# A nanobody against the strand and helix surface of a DUF5659 protein

The surface covered by the nanobody lay on a DUF5659 domain-containing protein from the Microgenomates group. It ran from a set of strands, across a loop bearing a phenylalanine, to a helical face that mixed leucines with polar and charged side chains.

The target sequence was: MKMQDEYFKTSDICLAAFLLTKGINFVGINKDSSKRATFLFTRNNECQSLVDDFSQMQASVEPLSFHNAMKRLKQLLYLNG

The starting nanobody, a VHH of 122 residues, was: QVQLQESGGGLVQAGGSLRLSCAASGRTSSVFLAGWFRQAPGKEREFVAAVFLSIGNTYNADSVKGRFTISRDNAKNTVSLQMNSLKPEDTAVYYCAAVSFRPGSGDILTYWGQGTQVTVSS

The predicted pose of the binder on its target:
């Protein structure tokens, strides 16, 4: 309840990597017993604006930064060091 | 930018317990994940346990599950590892690690402590 109110949540690693490359504060990964991962970010107007841009196919990123963000989020999912 | 200092290592008999502590200082506000790794002589460094600092979720390597418990105290900027039922194979240098994102670039920065020796005698 409060965690959902305070944090923006997504299971879409592509959206998560986009938010990360745009500098939205990353809070963590919630991975429950079903192994479904949810990426958590600080919820604010900037985050919401970026999410809207992404959903409308209006987003842009620097390609290497986005690739690295994807790679890092995948590493965090598995905690393989 | 972030300094980590481990403490609590030492010599202990098999079956015993030990509590490691890691104190963080510097620019810690962007650190979102902290944990412990260990390295025995001649072996590769291996993951032990981690905690997401804001939400408190924890993860343990299979080899220590049920025996080691990671915890954090955000007010003190510390992360601790309670190690119970210690075995000789737990002998290693234990390193504290903290992870943040480089502002504005999406890169991950990992900070490491100097390490603390844990030796478990049979």
């Amino acid at each position: 309840m409060k965690m959902q109110d305070e944090y923006f949540k997504t299971s879409d690693i592509c959206l998560a990597a986009f938010l990360l490359t745009k500098g939205i504060n990353f809070v963590g990964i919630n991975k429950d017993s079903s192994k479904r991962a949810t990426f958590l970010f600080t919820r604010n107007n900037e985050c919401q604006s970026l999410v809207d841009d992404f959903s409308q196919m209006q987003a842009s990123v620097e390609p290497l930064s986005f690739h690295n963000a994807m790679k890092r989020l995948k590493q965090l999912l598995y905690l393989n060091g | 930018q972030v300094q980590l200092q481990e403490s609590g290592g030492g010599l202990v008999q098999a079956g015993g317990s030990l509590r490691l502590s890691c104190a963080a200082s510097g620019r810690t506000s962007s650190v979102f994940l902290a944990g412990w790794f260990r390295q025995a002589p001649g072996k590769e460094r291996e993951f032990v346990a981690a905690v997401f600092l804001s939400i408190g979720n924890t993860y343990n390597a299979d080899s220590v599950k049920g025996r080691f418990t990671i915890s954090r105290d955000n007010a003190k900027n510390t992360v601790s590892l309670q190690m119970n039922s210690l075995k000789p194979e737990d002998t290693a240098v234990y390193y504290c690690a903290a992870v943040s994102f480089r502002p504005g670039s999406g890169d991950i920065l990992t900070y490491w402590g100097q390490g603390t020796q844990v030796t478990v005698s049979s």

All structures and outcomes were computed rather than measured, so every effect on binding should be read as a prediction. Numbering is sequential along each chain and follows no antibody scheme. Each variant was made from the best design up to that point, called the parent, and all mutations were in the binder.

## The CDR2 contacts and the neighbouring loops

The first variant changed F to L at position 52, I to L at position 55 and Y to H at position 59, all in CDR2, and its predicted binding outcome against the parent was a loss. In the parent, F52 lay against target G28 and I29, I55 against target Y7, N30 and L40, and Y59 against target K31. The variant could not be placed reliably on the target, and no single mutation could be blamed.

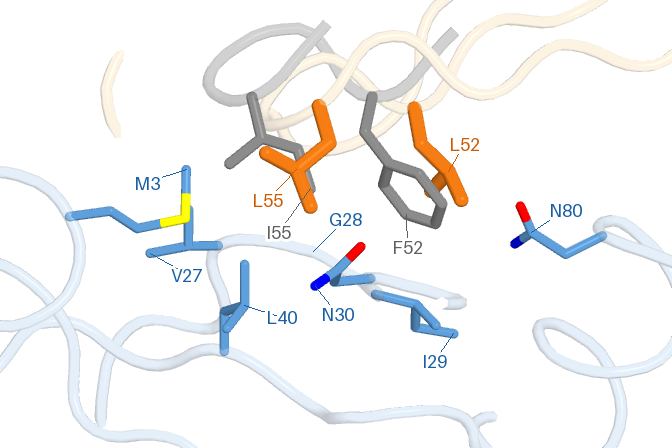
I to L at position 55 and F to L at position 52 near target V27 to N30 and L40, with old side chains gray, new ones orange and target residues blue. Throughout, dashed lines are the polar contacts of just the one model drawn; only those that persist from model to model count as bonds in the text.

After L to R at position 33 in CDR1 and G to R at position 104 in CDR3, the binder showed a large loss in predicted affinity. L33 had only grazed target L76 and L79, and G104 target T21. No dependable pose emerged, perhaps because a long, charged side chain was hard to accommodate beside the two target leucines.

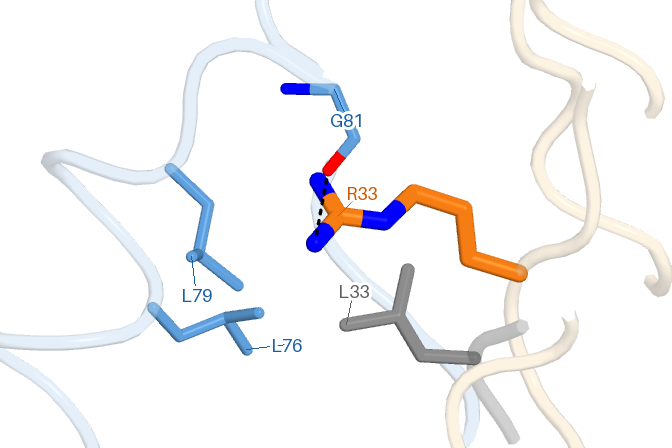
L to R at position 33, beside target L76, L79 and G81.

The modelled outcome of F to I at position 52 with S to L at position 54, both in CDR2, was a large loss of binding. S54 had made only glancing contact with target Y7 and V27, whereas F52 covered target G28 and I29. Glycine leaves a strand's backbone exposed, and a flat ring may cover it better than a branched chain, although the variant's uncertain pose left this unconfirmed.

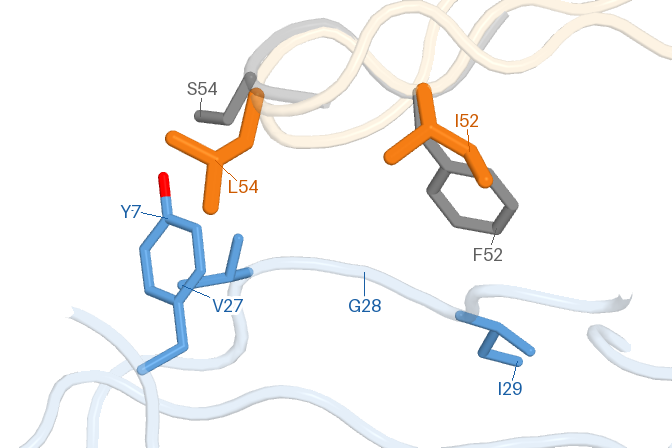
F to I at position 52 and S to L at position 54, laid onto the parent's pose near target Y7 and V27 to I29.

In the models, F to Y at position 32 in CDR1 with G to P at position 106 in CDR3 appeared to compromise binding severely. F32 had rested on target F26 and L76, while G106 brushed target L20. The variant found no settled position. Either a hydroxyl in a nonpolar contact or a proline restricting the loop could have been responsible.

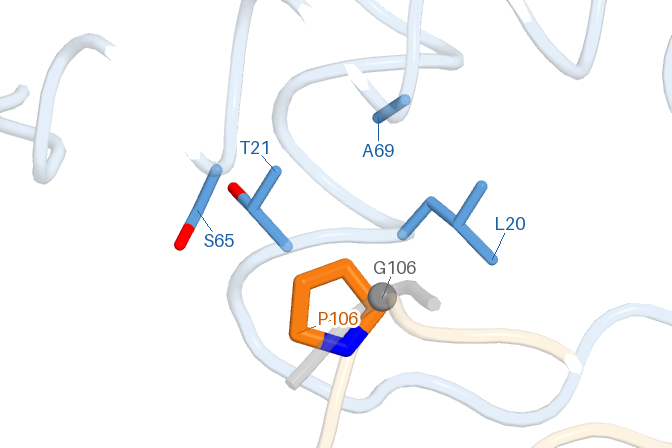
G to P at position 106, laid onto the parent's pose near target L20, T21, S65 and A69.

## Along the target's strands

The pairing of F to Y at position 52 and I to L at position 55 was a predicted winner for binding. Y52 kept the ring against target G28 and I29 and also reached target N80, with which it formed a hydrogen bond. L55 retained target Y7 but exchanged N30 and L40 for V27 and G28. Nearby, binder N57 moved its hydrogen bond from target N30 to the backbone of I29. The gain plausibly reflected a closer fit of CDR2 along the strand, and both mutations were carried forward.

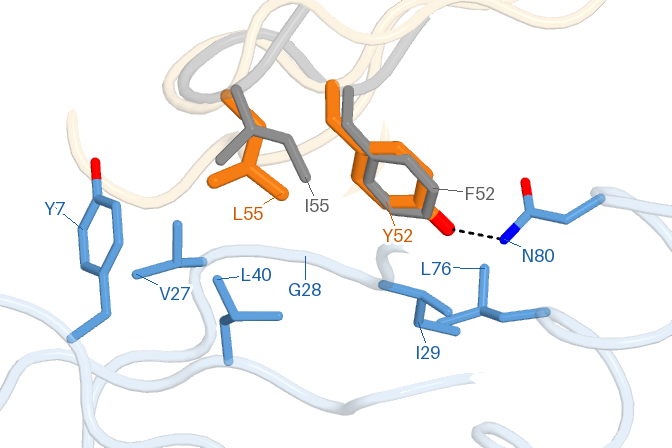
I to L at position 55 and F to Y at position 52, with target Y7, V27 to I29 and N80.

For L to E at position 55 with Y to N at position 59, the computed binding outcome against this new parent was a large loss. L55 had been seated on target Y7, V27 and G28, and Y59 by now lay against target N80. The variant had no trustworthy pose. A carboxylate is costly to remove from water, and the largely nonpolar patch probably offered it little in return.

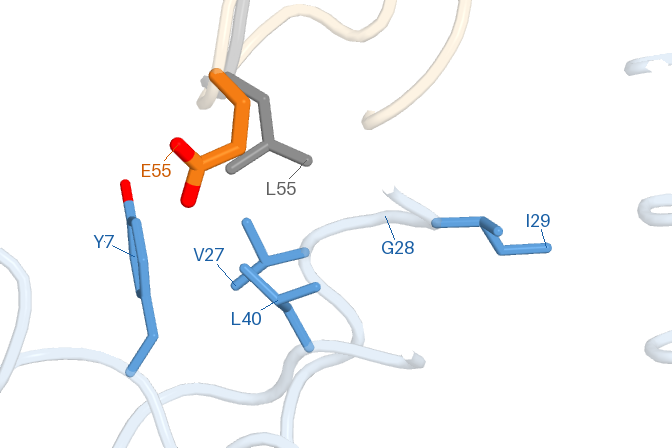
L to E at position 55, laid onto the parent's pose near target Y7, V27, G28 and L40.

With Y to L at position 52 and L to D at position 55, predicted affinity fell far below the parent's. The mutations removed the ring that met target G28, I29 and N80 and again put an acid in place of L55. The model could not locate the binder with confidence, but the result agreed with the earlier losses involving aliphatic residues at 52 or a charge at 55.

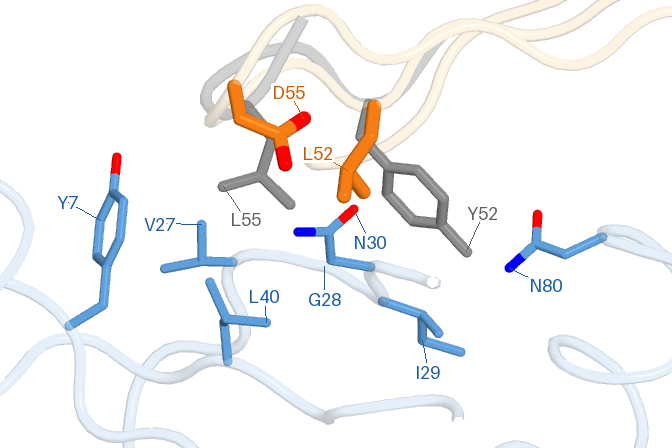
Y to L at position 52 and L to D at position 55, laid onto the parent's pose near target Y7, V27 to N30 and N80.

## The hydrophobic patches and their margins

The predicted outcome of L to V at position 33 with F to W at position 101 in CDR3 was a large loss of binding. In the parent, L33 touched target L79, and F101 sat among target L20, F26, R72 and L76. Tryptophan may have been too bulky for that site, or valine too short to reach L79; without a reliable pose, the question stayed open.

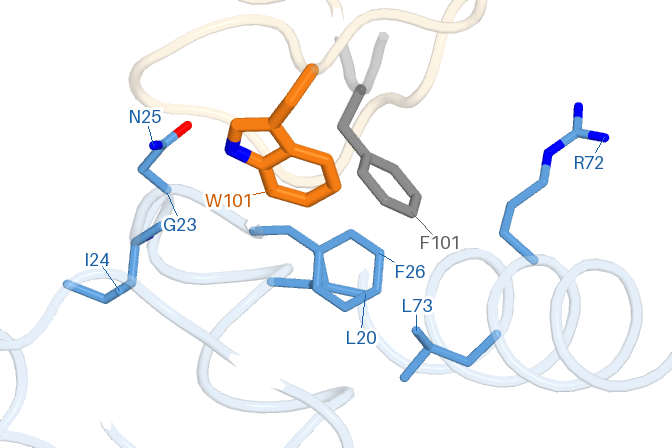
F to W at position 101, among target L20, F26, R72 and L73.

Changing L to V at position 55 and G to R at position 104 appeared to weaken modelled binding. The shorter V55 gave up the packing on target Y7, V27 and G28 and only skimmed M3, I29 and L40. R104 came near target L20 to G23 and S65 without engaging them firmly, so its added length apparently did not compensate.

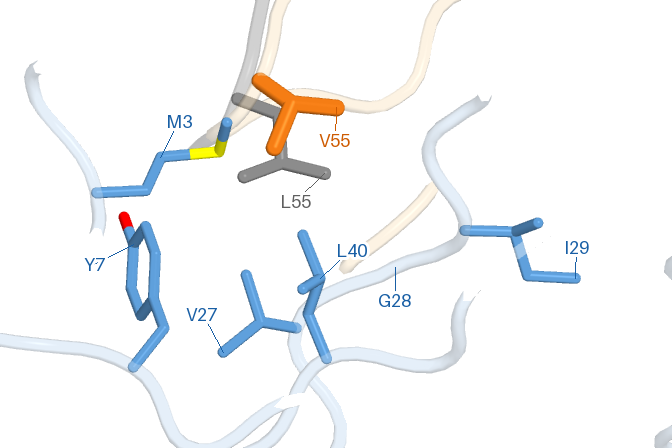
L to V at position 55, with target M3, Y7, V27 to I29 and L40.

The combination of S to D at position 29 in CDR1, S to R at position 54 and I to F at position 108 in CDR3 was a predicted winner by a wide margin. R54 lay against target V27, which serine had scarcely reached. F108 kept isoleucine's contact with target R72 and extended to L76, while neither residue at 29 held a steady contact. The larger side chains at 54 and 108 probably buried more nonpolar surface, though their contributions were not separated. All three mutations passed into the parent.

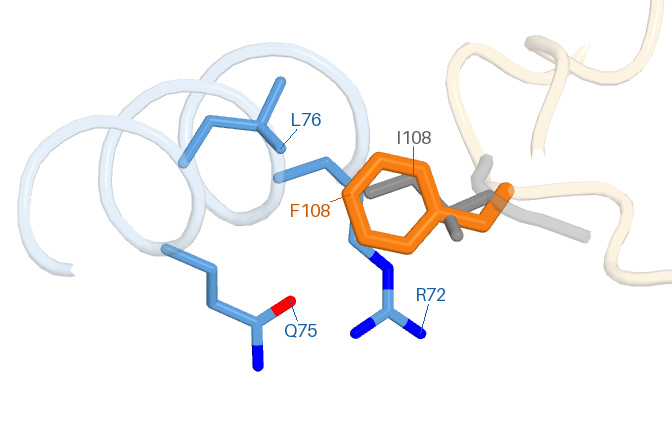
I to F at position 108, beside target R72, Q75 and L76.

Set against that parent, D to Y at position 29 with Y to F at position 59 was a wash for predicted binding. Y29 acquired a contact with target N25, and F59 lay on target L79 and N80 as the tyrosine had. Unless opposing effects cancelled, neither the charge at 29 nor the hydroxyl at 59 mattered much. The parent was retained.

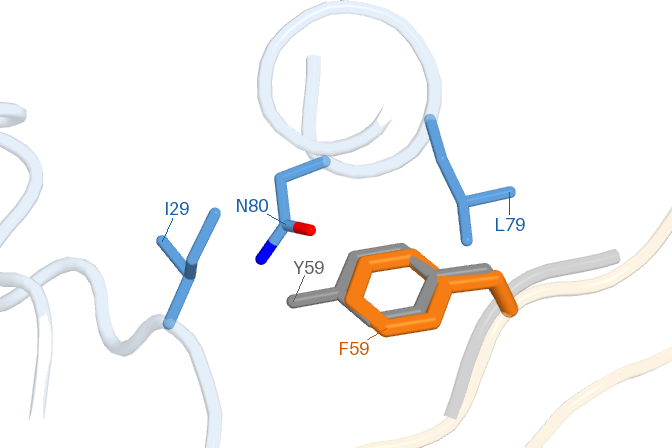
Y to F at position 59, with target I29, L79 and N80.

After L to P at position 55 and F to Y at position 101, computed affinity dropped steeply. L55 had covered target M3, Y7, V27 and G28, and F101 had been lodged among target L20, F26, R72 and L76. No convincing pose was obtained. Proline could have distorted CDR2, and the new hydroxyl at 101 may have lacked a partner in its mostly hydrophobic surroundings.

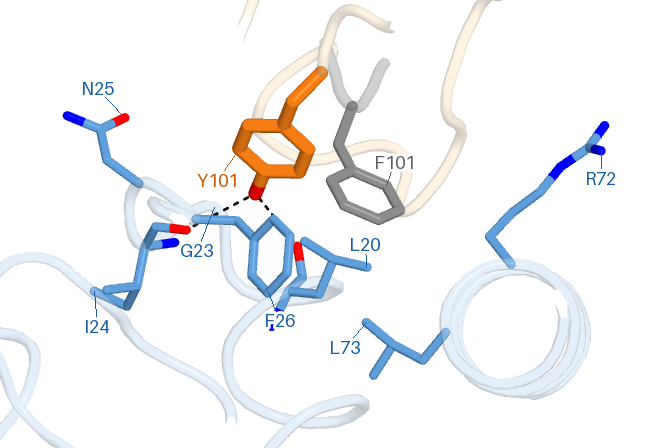
F to Y at position 101, among target L20, F26, R72 and L73.

## The surroundings of target R72

The outcome of F to S at position 32 with D to H at position 107 in CDR3 was a large predicted loss of binding. Where F32 had packed against target F26 and L76, serine merely grazed F26 and V27. D107 had formed a salt bridge with target R72, but histidine held no lasting contact. Binder F101 also lost target R72 and binder F108 lost target L76, although binder P103 gained target G23. An aromatic contact and a charge pair thus disappeared together, and either might have dominated.

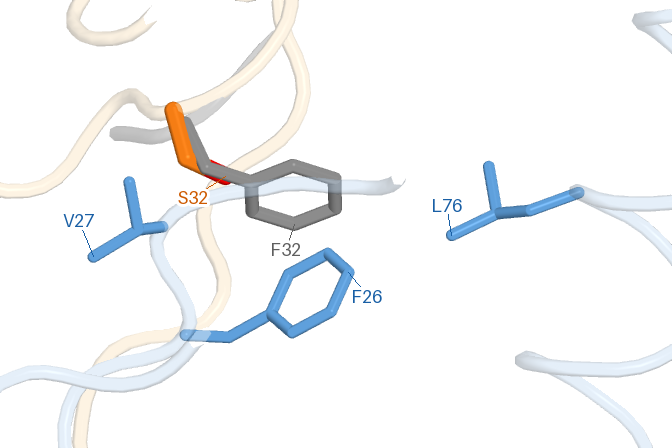
F to S at position 32, beside target F26, V27 and L76.

By the calculations, S to T at position 30 in CDR1, R to K at position 54 and F to Y at position 108 together appeared to impair binding. T30 stayed at the fringe of target N25, and K54 still met target V27. Y108 kept target R72 and L76 and added a hydrogen bond to the R72 backbone. These contacts did not explain the loss.

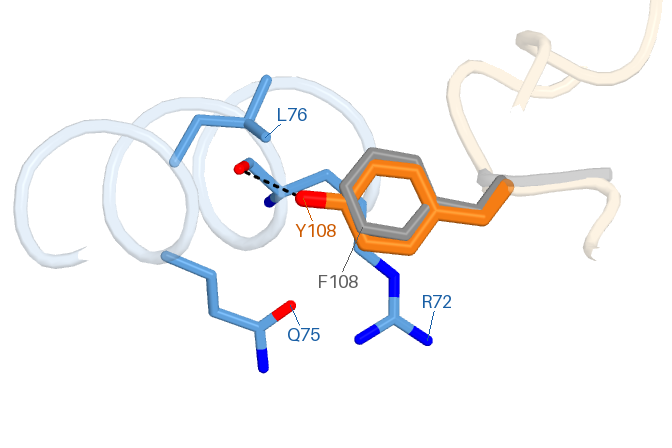
F to Y at position 108, beside target R72, Q75 and L76.

The variant with L to I at position 55 and D to G at position 107 was a heavy loser in predicted binding. Glycine removed the salt bridge to target R72, and I55 lay on target Y7 and L40, leaving M3, V27 and G28. The hydrogen bond from binder N57 returned from the target I29 backbone to N30. Binder F101 traded target F26 for N25, binder Y59 lost target L79, and binder F108 gained target L20. A second large loss without D107 suggested that its charge mattered, but the partial return of CDR2 to its starting arrangement may also have contributed.

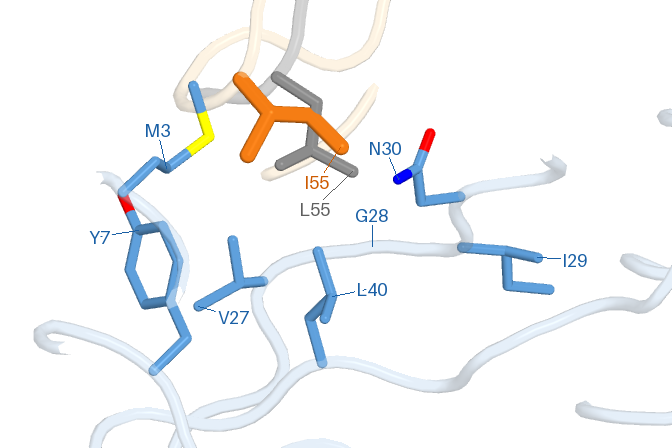
L to I at position 55, with target M3, Y7, V27 to N30 and L40.

## The polar helix face and the target's C-terminal loop

For Y to R at position 59 with G to S at position 106, the predicted binding outcome relative to the parent was a gain. G106 had made a backbone-to-backbone hydrogen bond with target A69, whereas S106 packed against A69 and hydrogen-bonded to target S65. A small polar residue seemed well suited to this stretch of helix. R59 kept target L79 but released N80, which binder framework residue F47 picked up. Binder L55 added target L40, and binder F101 lost target L76. Both mutations were kept, their separate effects unresolved.

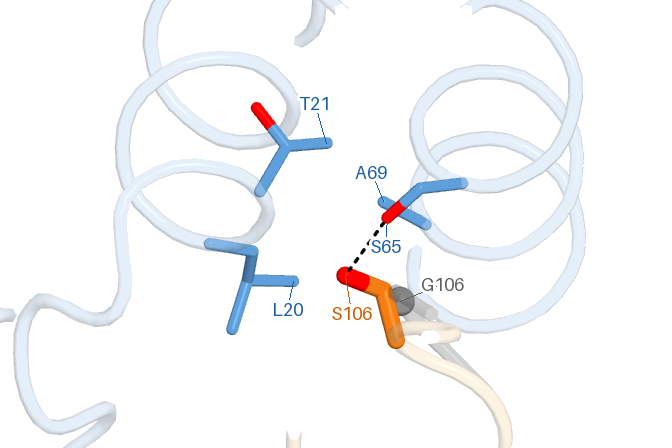
G to S at position 106, near target L20, T21, S65 and A69.

After Y to F at position 52, L to F at position 55 and S to Y at position 105 in CDR3, the binder showed a large loss in predicted affinity. The pose shifted: F52 left target G28 for I29, L76, L79 and N80, and F55 lay on target N30 and L40, away from Y7, V27 and G28. Y105 lost the hydrogen bond that the serine's backbone had made to target N68. Binder F47, F101 and G104 parted from target N80, R72 and S65, respectively. New hydrogen bonds joined binder R54, N57 and R59 to target Y7, N80 and the Y78 backbone, but apparently could not offset a displacement that the bulkier rings may have caused. The parent was retained.

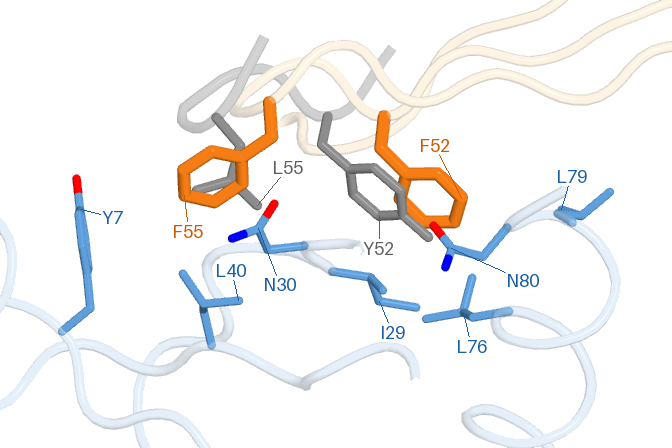
L to F at position 55 and Y to F at position 52, with target I29, N30, L40, L76, L79 and N80.

## The interface as a whole

The best design carried D29, Y52, R54, L55, R59, S106 and F108, and was predicted to bind far better than the starting nanobody, with a confidently modelled interface.

Its sequence was: QVQLQESGGGLVQAGGSLRLSCAASGRTDSVFLAGWFRQAPGKEREFVAAVYLRLGNTRNADSVKGRFTISRDNAKNTVSLQMNSLKPEDTAVYYCAAVSFRPGSSDFLTYWGQGTQVTVSS

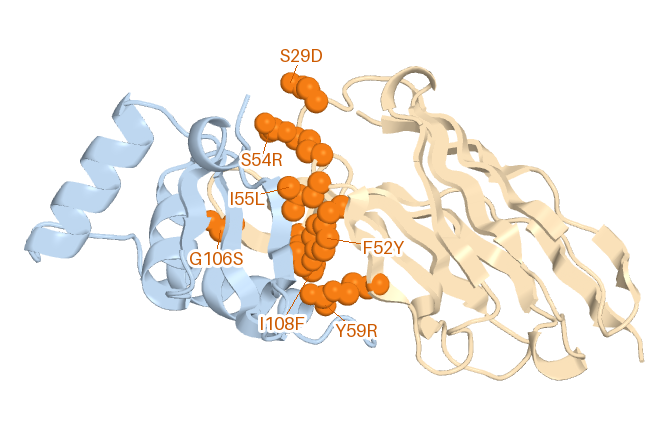
The whole final complex, with the target pale blue, the binder pale orange and the side chains that differ from the start as orange spheres.

On the target's strands, the predictions favored tyrosine at binder position 52 over target G28 and leucine at 55 against target Y7, V27, G28 and L40. These were supported by binder R54 on target V27 and by a hydrogen bond from binder N57 to the target I29 backbone. The bond from Y52 to target N80 did not persist in the final model, where binder F47 and R59 covered the target's C-terminal loop.

Across the target's hydrophobic L20, F26 and L76, the predictions favored phenylalanines at binder positions 32, 101 and 108. Along the polar helix they favored an aspartate at 107 opposite target R72, and small residues at 104 to 106 that hydrogen-bonded to target S65 and N68. Binder positions 29 and 59 appeared more tolerant.

Because every variant combined mutations, the changes to avoid remained inferences. The predictions ran against aliphatic residues at 52; acidic, β-branched, aromatic or proline residues at 55; replacement of F32, F101 or D107; and bulky residues or proline within 104 to 106. Added hydrogen bonds did not by themselves signal a better design, and the favored variants kept their hydrophobic packing on both strands and helices.